# Fitting a minibinder to a bacterial ATPase

The surface that this minibinder covers on its target, a bacterial ATPase, has an acidic helix, a loop displaying tyrosine, valine and proline, and a group of lysines on a nearby strand and loop.

Target sequence, possibly a single domain: MKQVRFLFILFFALSTQQVWAQDAAIKTDTIVVKGNCSMCKERIEEACYVPGVKKALWNASTQKLIVIYKPSKVSLQQITQQIVAVGHDAAQSKASDAAYKKLPDCCTYRSKKCDN

Starting binder, 94 residues: DYFFKFAFKNNGNYIVFYKMSMKLMEEIEKLMKELAKRGMSKELEQFIDRLKLMKKMVGDPDDPLDAEAMKRIFKMLLRLRRRVRALMRRARRQ

In silico complex, binder last:
């Protein structure tokens, strides 16, 4: 009976080894990505797929991108720059005018229309 | 029982898209090698870099793709092949 409490202390001490971060650790982040239609959704989400990214979901109504990724393989900043490179403003970063101008007419979010 | 049937269907879709993606990456590499004989352009360099990233995602044993991600990679490879073929057509017109 007293030995059971001793075993619990040893078991508890072993279970406190969660200090090490696992390579398989997954992070979920949300950033604002400017865009205006369903074609923007495909472009934005595909730009996110680099090594370490598990999933990218962009919502046109909220302009929020949910990204699930391994921070040991890729940073949120790197993912953001991939989106910016294809012409979409992301978080605090703006796409260059050259990248923005290469967007399809439906994705020209700076003019706020998806009808031309 | 029901869970196992769902898992088999998803695994089958993964294998199909994986095999198609591997074949497609080989085809794209051959096309890009033919283009490179005509000289490297910035556009071709960007296509090569993109293919390298997708190959790393497909071949990573520590971060395997699920079936939906593999399908998305396959679609991205189809778009890349189309762009490489368009570049090749432009190069041959000269």
């Amino acid at each position: 009976m007293k030995q059971v409490r001793f075993l619990f202390i040893l078991f508890f001490a072993l279970s406190t080894q969660q200090v090490w971060a696992q390579d398989a650790a997954i992070k979920t982040d949300t950033i604002v990505v400017k865009g205006n239609c369903s074609m923007c959704k495909e472009r934005i989400e595909e730009a996110c797929y680099v090594p370490g990214v598990k999933k990218a979901l962009w919502n046109a109504s909220t302009q929020k991108l949910i990204v699930i990724y391994k921070p040991s393989k890729v940073s949120l900043q790197q993912i953001t720059q991939q989106i910016v490179a294809v012409g979409h403003d992301a978080a605090q970063s703006k796409a260059s005018d050259a990248a923005y101008k290469k967007l399809p007419d439906c994705c020209t979010y700076r003019s706020k229309k998806c009808d031309n | 029982d029901y869970f196992f049937k769902f898992a088999f269907k998803n695994n089958g879709n993964y294998i199909v898209f994986y095999k198609m993606s591997m074949k497609l990456m080989e085809e794209i590499e051959k096309l890009m090698k033919e283009l490179a004989k005509r000289g490297m352009s910035k556009e071709l360099e960007q296509f090569i870099d993109r293919l390298k990233l997708m190959k790393k995602m497909v071949g990573d044993p520590d971060d395997p793709l699920d079936a939906e991600a593999m399908k998305r990679i396959f679609k991205m490879l189809l778009r890349l092949r189309r762009r490489v073929r368009a570049l090749m057509r432009r190069a041959r017109r000269q």

All structures, and the direction of every binding change, are computational predictions unconfirmed by measurement.

Initially, the binder's third helix lies against target Tyr49, Val50 and Pro51. The loop that follows offers aspartates to target Lys54, Lys70 and Lys73, and the fourth helix faces target Glu42, Glu45 and Glu46. Every swap is made in the binder, and each design is built from and compared with the best so far, called the reference.

## The contact helices and their connecting loop

The first design changes arginine 50 to alanine, aspartate 63 to glutamate, arginine 72 to lysine and arginine 79 to histidine. In the reference, Arg50 hydrogen-bonds to the backbone of target Tyr49, Asp63 pairs with target Lys54 and Lys70, Arg72 with target Glu45, and Arg79 with target Glu42 and Glu46. The combination is predicted to be severely damaging. No reliable pose emerges, perhaps because salt bridges are disturbed on both sides of the site.

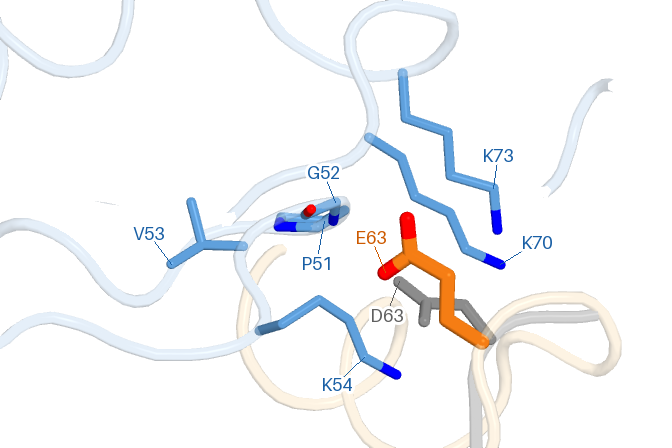
Aspartate 63 to glutamate is overlaid on the reference pose near target Lys54, Lys70 and Lys73, with the old side chain gray, the new one orange and target residues blue. Throughout, dashed lines are the polar contacts of just the one model drawn; the text goes by what most predictions agree on, which may be fewer bonds.

The next swaps are phenylalanine 4 to tyrosine, isoleucine 28 to lysine and arginine 50 to phenylalanine. Only Arg50 has a steady partner, the backbone of target Tyr49. This design ranks far lower and cannot be placed with confidence. A phenylalanine side chain cannot donate that hydrogen bond, but a charge at position 28 might also unsettle the binder's fold.

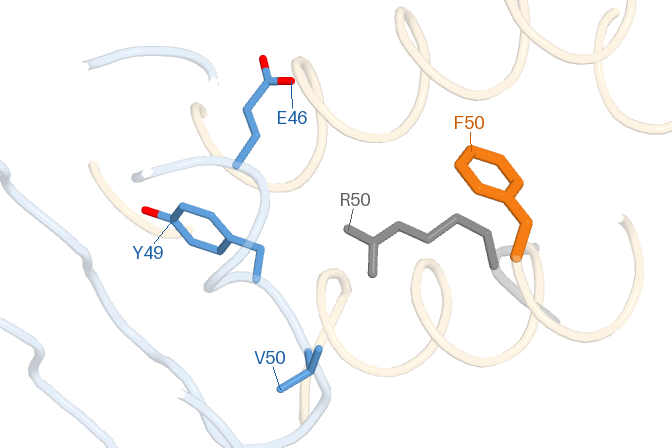
Arginine 50 to phenylalanine is overlaid on the reference pose beside target Glu46, Tyr49 and Val50.

Another design combines leucine 53 to valine, lysine 56 to arginine, aspartate 60 to arginine and arginine 72 to lysine. Leu53 rests on target Pro51, which Lys56 grazes, while Asp60 pairs with target Lys73 and Arg72 with target Glu45. Binding is predicted to be much weaker, and the pose is uncertain. Repulsion between the new Arg60 and target Lys73 is one plausible contributor.

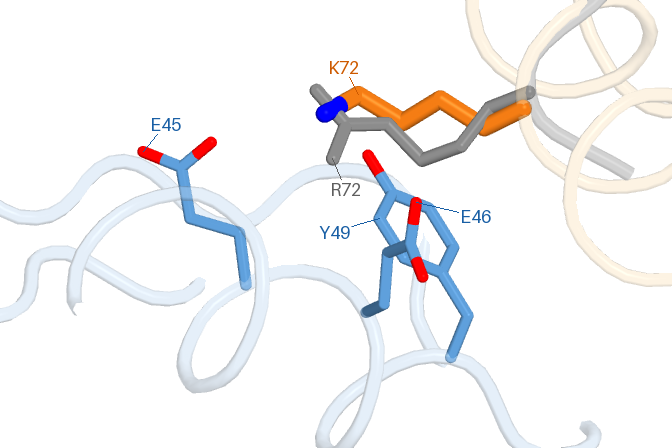
Arginine 72 to lysine is overlaid on the reference pose near target Glu45, Glu46 and Tyr49.

Arginine 50 to isoleucine comes with methionine 57 to alanine, aspartate 62 to glutamate and arginine 79 to histidine. Met57 covers target Tyr49, Val50 and Pro51. Arg50 and Asp62 make hydrogen bonds, involving backbone atoms, with target Tyr49 and Lys70 respectively, and Arg79 bridges target Glu42 and Glu46. The set is expected to reduce affinity sharply. Without a dependable pose, lost nonpolar packing and weaker charge pairing remain only candidate causes.

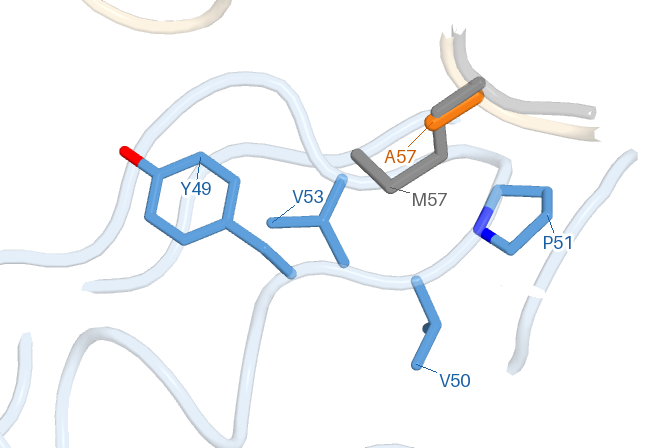
Methionine 57 to alanine is overlaid on the reference pose against target Tyr49, Val50 and Pro51.

The following design changes lysine 56 to isoleucine, aspartate 63 to serine, arginine 72 to alanine and methionine 76 to tyrosine. Lys56 brushes target Pro51, Asp63 pairs with target Lys54 and Lys70, and both Arg72 and Met76 lean on target Glu46 and Tyr49. These swaps are predicted to be highly deleterious. No clear arrangement results, possibly because the salt bridges of Asp63 and Arg72 are removed together.

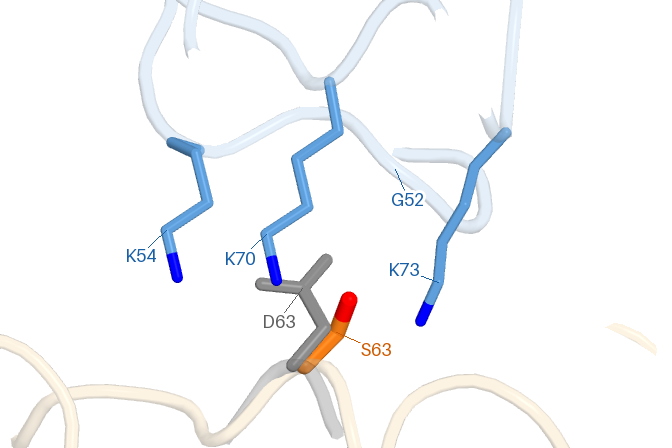
Aspartate 63 to serine is overlaid on the reference pose near target Lys54, Lys70 and Lys73.

Next come phenylalanine 8 to leucine, leucine 53 to asparagine and leucine 78 to isoleucine. Of these residues, only Leu53 consistently meets the target, at Pro51. The design ranks higher, and all three swaps enter the reference. In a shifted pose, Asn53 lies against target Val50 and Pro51, and binder Arg83 gains a salt bridge to target Glu46. Binder Pro64 loses its backbone hydrogen bond to target Lys54, and Arg72 its pairing with target Glu45. The new seating may suit the surface better, although no single swap can be credited.

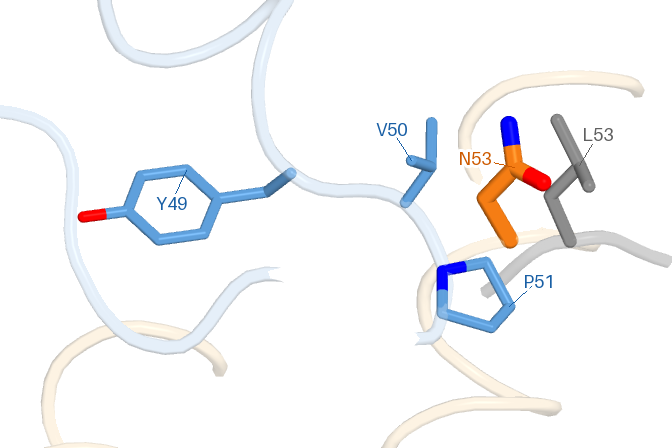
Leucine 53 to asparagine is shown beside target Tyr49, Val50 and Pro51.

## The charged flanks

On this reference, arginine 50 to histidine joins aspartate 63 to glutamate and arginine 72 to alanine. Arg50 now only skims target Glu46 and Val86, Asp63 still bridges target Lys54 and Lys70, and Arg72 rests on target Tyr49. The design is predicted to bind far more weakly, with no trustworthy pose. The longer acid may fit the lysines poorly, or alanine may leave the tyrosine uncovered.

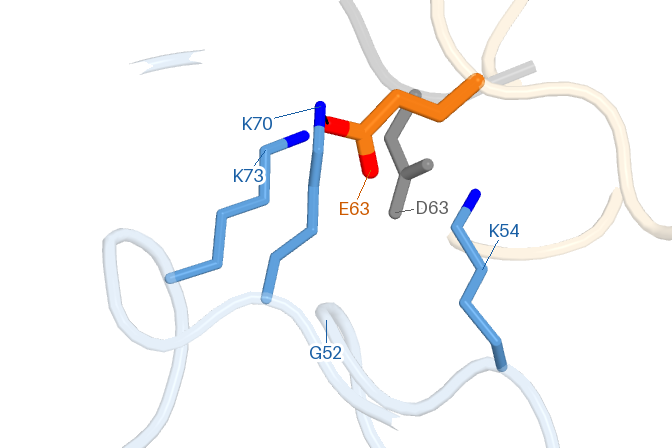
Aspartate 63 to glutamate is shown with target Lys54, Lys70 and Lys73.

A single swap, methionine 76 to arginine, alters a fourth-helix residue lying against target Glu46 and Tyr49. It is predicted to be very damaging, and the binder has no well-defined placement. Although target acids are nearby, a bulky charged group probably substitutes poorly for methionine's nonpolar packing in this arrangement.

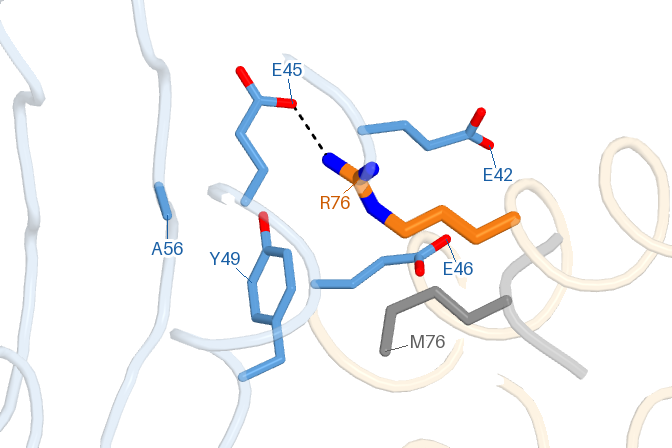
Methionine 76 to arginine is shown among target Glu42, Glu45, Glu46 and Tyr49.

One helical turn along, arginine 79 to tyrosine replaces a salt-bridge partner of target Glu42 and Glu46. The swap is predicted to be neutral and is not kept. The pose shifts, Tyr79 lies across target Glu42, Arg43 and Glu46, and binder Arg50 and Met54 settle against target Glu46. Binder Arg72 also nears the like-charged target Lys55. Added packing may offset the lost charge pairs.

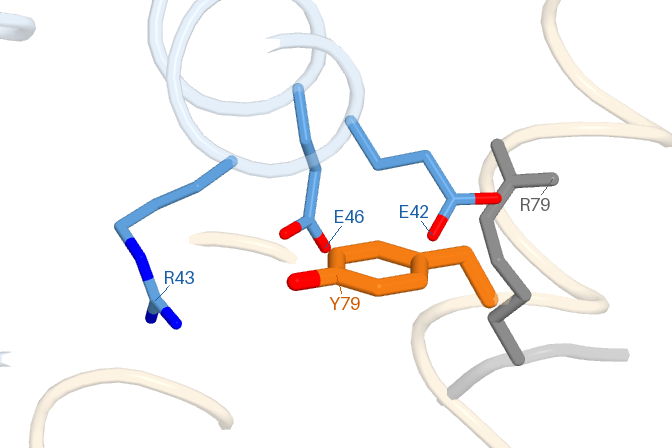
Arginine 79 to tyrosine is shown facing target Glu42, Arg43 and Glu46.

In the binder's loop, aspartate 63 to tyrosine changes a residue that pairs with target Lys54 and Lys70 and touches target Lys73. This design ranks lower. Its contacts cannot be assigned reliably, but the isolated swap suggests that a compact acid suits the lysine cluster better than a large uncharged ring.

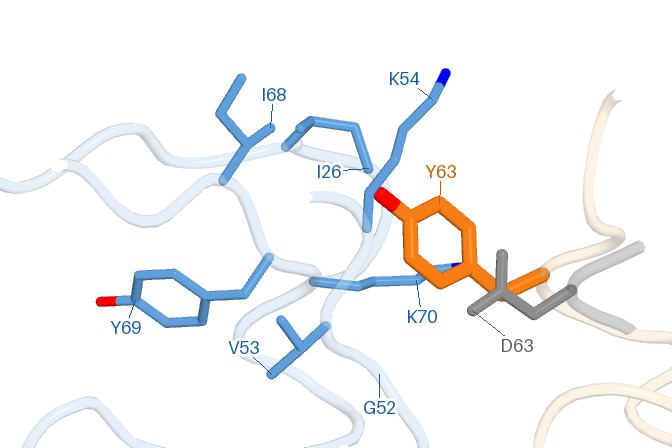
Aspartate 63 to tyrosine is shown near target Lys54, Tyr69 and Lys70.

## Around target Tyr49

Alanine 69 to leucine enlarges a fourth-helix residue that has no lasting target contact. The swap is predicted to be beneficial, and this design becomes the reference. Leu69 reaches target Tyr49 and Lys54 as the pose shifts, while binder Asn53 leaves target Pro51 and Arg72 approaches target Lys55. The longer side chain probably helps by covering surface that alanine does not reach here.

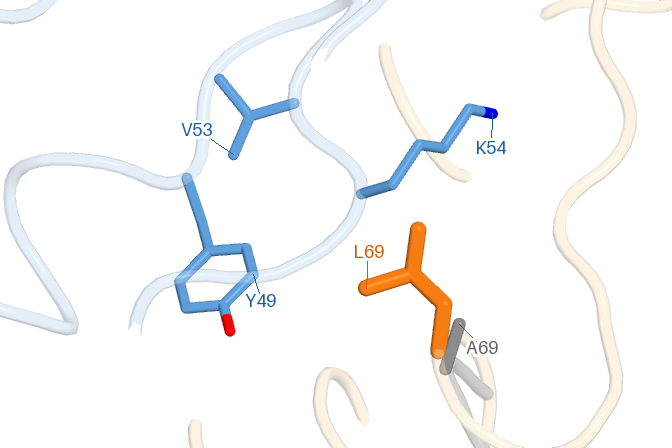
Alanine 69 to leucine is shown with target Tyr49, Val53 and Lys54.

Methionine 57 to tryptophan enlarges the residue spanning target Tyr49, Val50 and Pro51. It is expected to reduce affinity greatly. Trp57 touches the same residues, but binder Lys56 loses its packing against target Pro51, and Asp63 its packing against target Lys70, while Arg72 draws away from target Lys55. The rigid ring may keep its neighbors from seating closely.

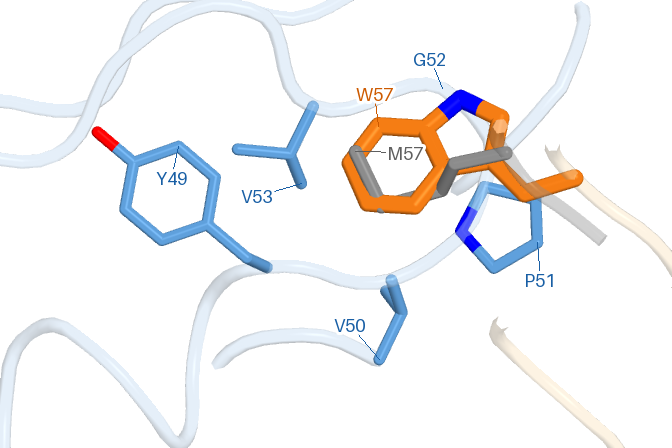
Methionine 57 to tryptophan is shown against target Tyr49, Val50 and Pro51.

The next design makes isoleucine 15 to glutamate, lysine 42 to glutamate, leucine 44 to isoleucine and leucine 69 to glutamate swaps. Binder Ile15 and Leu44 have no steady target partners, Lys42 grazes target Lys102, and Leu69 contacts target Tyr49 and Lys54. The design is predicted to bind more tightly, and all four swaps are carried forward. Glu69 forms a salt bridge with target Lys54, while the other new residues make no lasting contact. Binder Asn53 regains target Pro51, and Arg72 hydrogen-bonds to the backbone of target Lys54. The new charge pair is a plausible explanation, though its effect is not isolated.

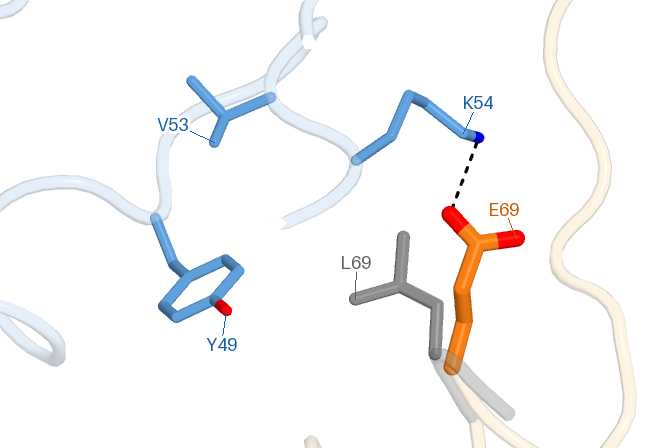
Leucine 69 to glutamate is shown beside target Tyr49, Val53 and Lys54.

Valine 16 to lysine, arginine 72 to threonine and leucine 80 to phenylalanine follow. Only Arg72 engages the target: despite sitting near target Lys55, it lies against and hydrogen-bonds to target Tyr49 and bonds to the target Lys54 backbone. The set is predicted to be deleterious. Thr72 keeps the tyrosine packing without the hydrogen bonds, and binder Arg79 loses its bridge to target Glu42. Threonine may simply be too short, though the other swaps could contribute.

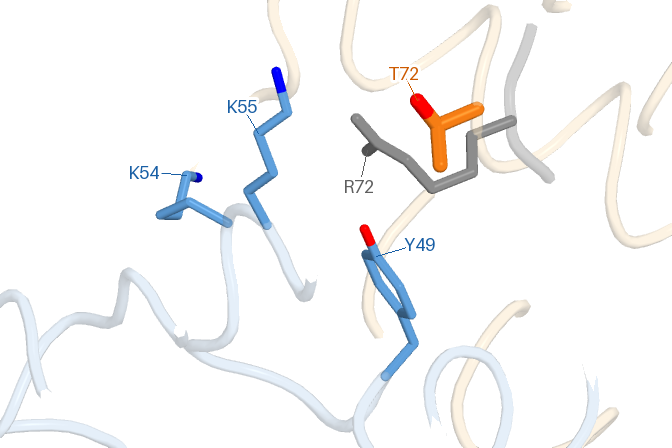
Arginine 72 to threonine is shown with target Tyr49, Lys54 and Lys55.

Arginine 72 to tryptophan changes that same partner of target Tyr49 and Lys54 on its own. The design ranks far lower. Trp72 lies against target Lys55 and Leu57 instead, and binder Arg79 loses its bridges to target Glu42 and Glu46, although binder Arg82 picks up the former. Bulk apparently cannot replace arginine's combination of reach and hydrogen bonding.

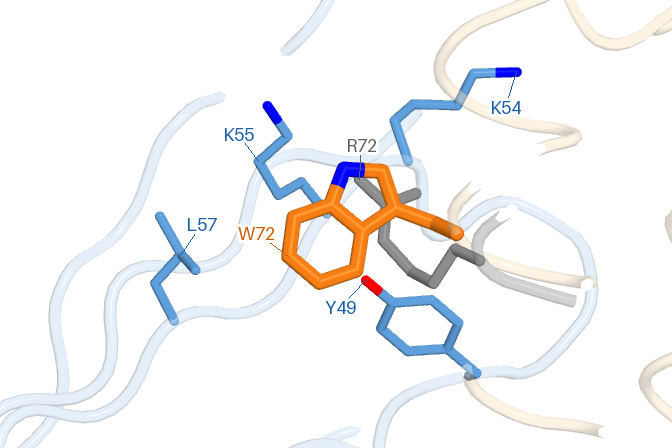
Arginine 72 to tryptophan is shown among target Tyr49, Lys54, Lys55 and Leu57.

Another design combines methionine 57 to asparagine, aspartate 60 to asparagine, glutamate 69 to alanine and methionine 76 to lysine. Both methionines touch target Tyr49, while Asp60 and Glu69 pair with target Lys73 and Lys54 respectively. The set is predicted to be tolerated, ranking about level with the reference, which stays unchanged.

The binder now sits in a different pose. Asn57 only brushes the target, Asn60 has no steady partner, Ala69 touches target Tyr49 and bonds backbone to backbone with target Lys54, and Lys76 pairs with target Glu42 and Glu45. These contacts may compensate for those lost, so the result says little about each swap in the reference pose.

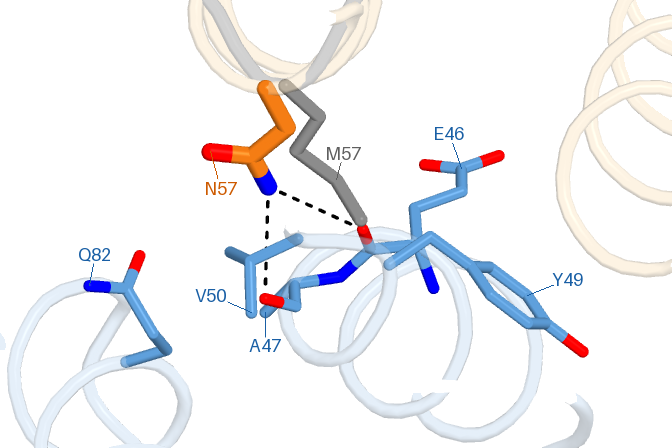
Methionine 57 to asparagine is shown near target Glu46, Tyr49 and Val50, with the old binder overlaid on the new pose.

## The helix faces and their surroundings

Methionine 54 to leucine alters a third-helix residue without a persistent target contact. The swap is predicted to be neutral and is not adopted. Leu54 likewise makes none, so exchanging similar nonpolar side chains here probably changes little.

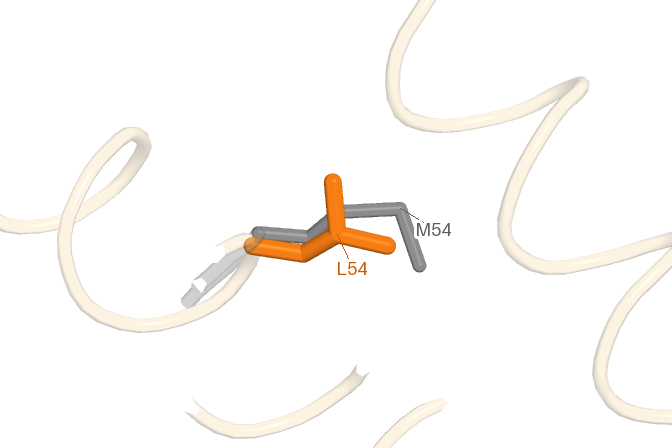
Methionine 54 to leucine is shown with no target residue close enough to draw.

Glutamate 26 to lysine accompanies arginine 72 to threonine and leucine 80 to phenylalanine. Only Arg72 has steady partners, including target Tyr49 and Lys54. This design is predicted to bind more weakly. Thr72 again touches the tyrosine without either hydrogen bond. The repetition points toward position 72, but both threonine designs also carry Phe80, so the two cannot be separated.

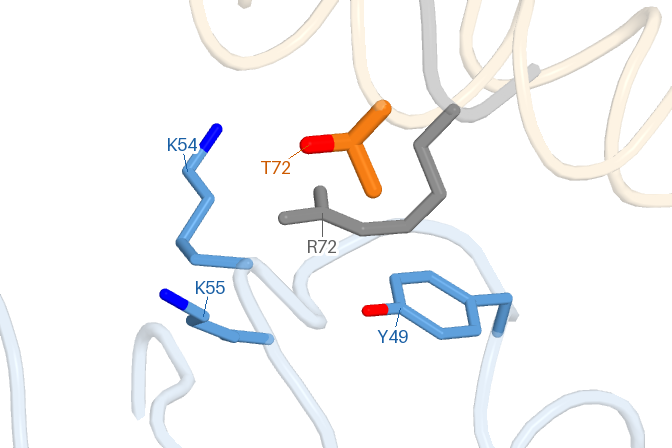
Arginine 72 to threonine is shown beside target Tyr49, Lys54 and Lys55.

Arginine 50 to glutamine replaces a residue that now lies against target Glu46 and forms a salt bridge with it. The design ranks about the same, leaving the reference in place. Gln50 only grazes that glutamate. The bridge may be dispensable because, in the reference, binder Arg79 and Arg83 also pair with it.

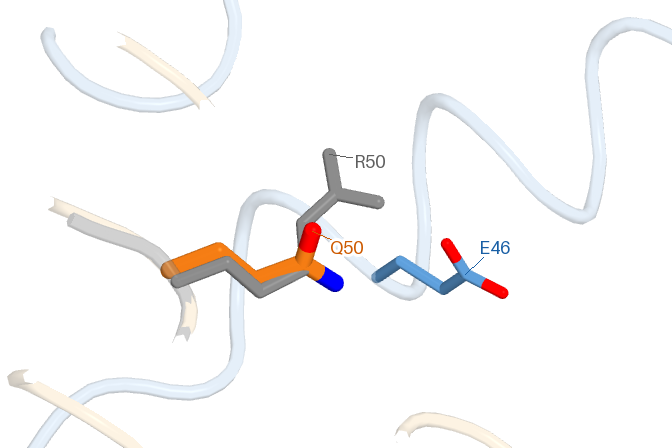
Arginine 50 to glutamine is shown next to target Glu46.

## The whole interface

The best design overall is the one that introduces Glu69, and it ranks far higher than the start. It carries Leu8, Glu15, Glu42, Ile44, Asn53, Glu69 and Ile78 in place of the starting residues.

Final binder: DYFFKFALKNNGNYEVFYKMSMKLMEEIEKLMKELAKRGMSEEIEQFIDRLKNMKKMVGDPDDPLDAEEMKRIFKMLIRLRRRVRALMRRARRQ

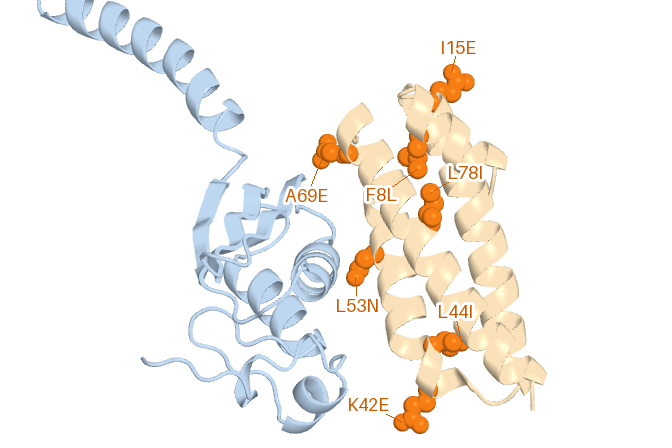
The final complex is shown with the target pale blue, the binder pale orange and side chains that differ from the start as orange spheres.

The predictions favor a binder with flexible packing at the center and complementary charges on either side. Met57 covers target Tyr49, Val50 and Pro51, supported by Asn53 and Lys56, while Met76 lies against target Glu46 and Tyr49. Position 72 is best served by arginine, which hydrogen-bonds to both target Tyr49 and the target Lys54 backbone.

Toward the target lysines, the favored design presents Asp60, Asp63 and Glu69. Of these, Asp63 has the most direct support, and at position 69 leucine also improves on alanine. Toward target Glu42 and Glu46 it presents Arg50, Arg79 and Arg83. This flank appears more forgiving, since either Gln50 or Tyr79 is predicted to be tolerated.

The clearest choices to avoid, each predicted to weaken binding on its own, are tryptophan at binder position 57 or 72, arginine at 76 and tyrosine at 63. Replacing several interface residues at once, particularly salt-bridge partners, is usually disfavored as well.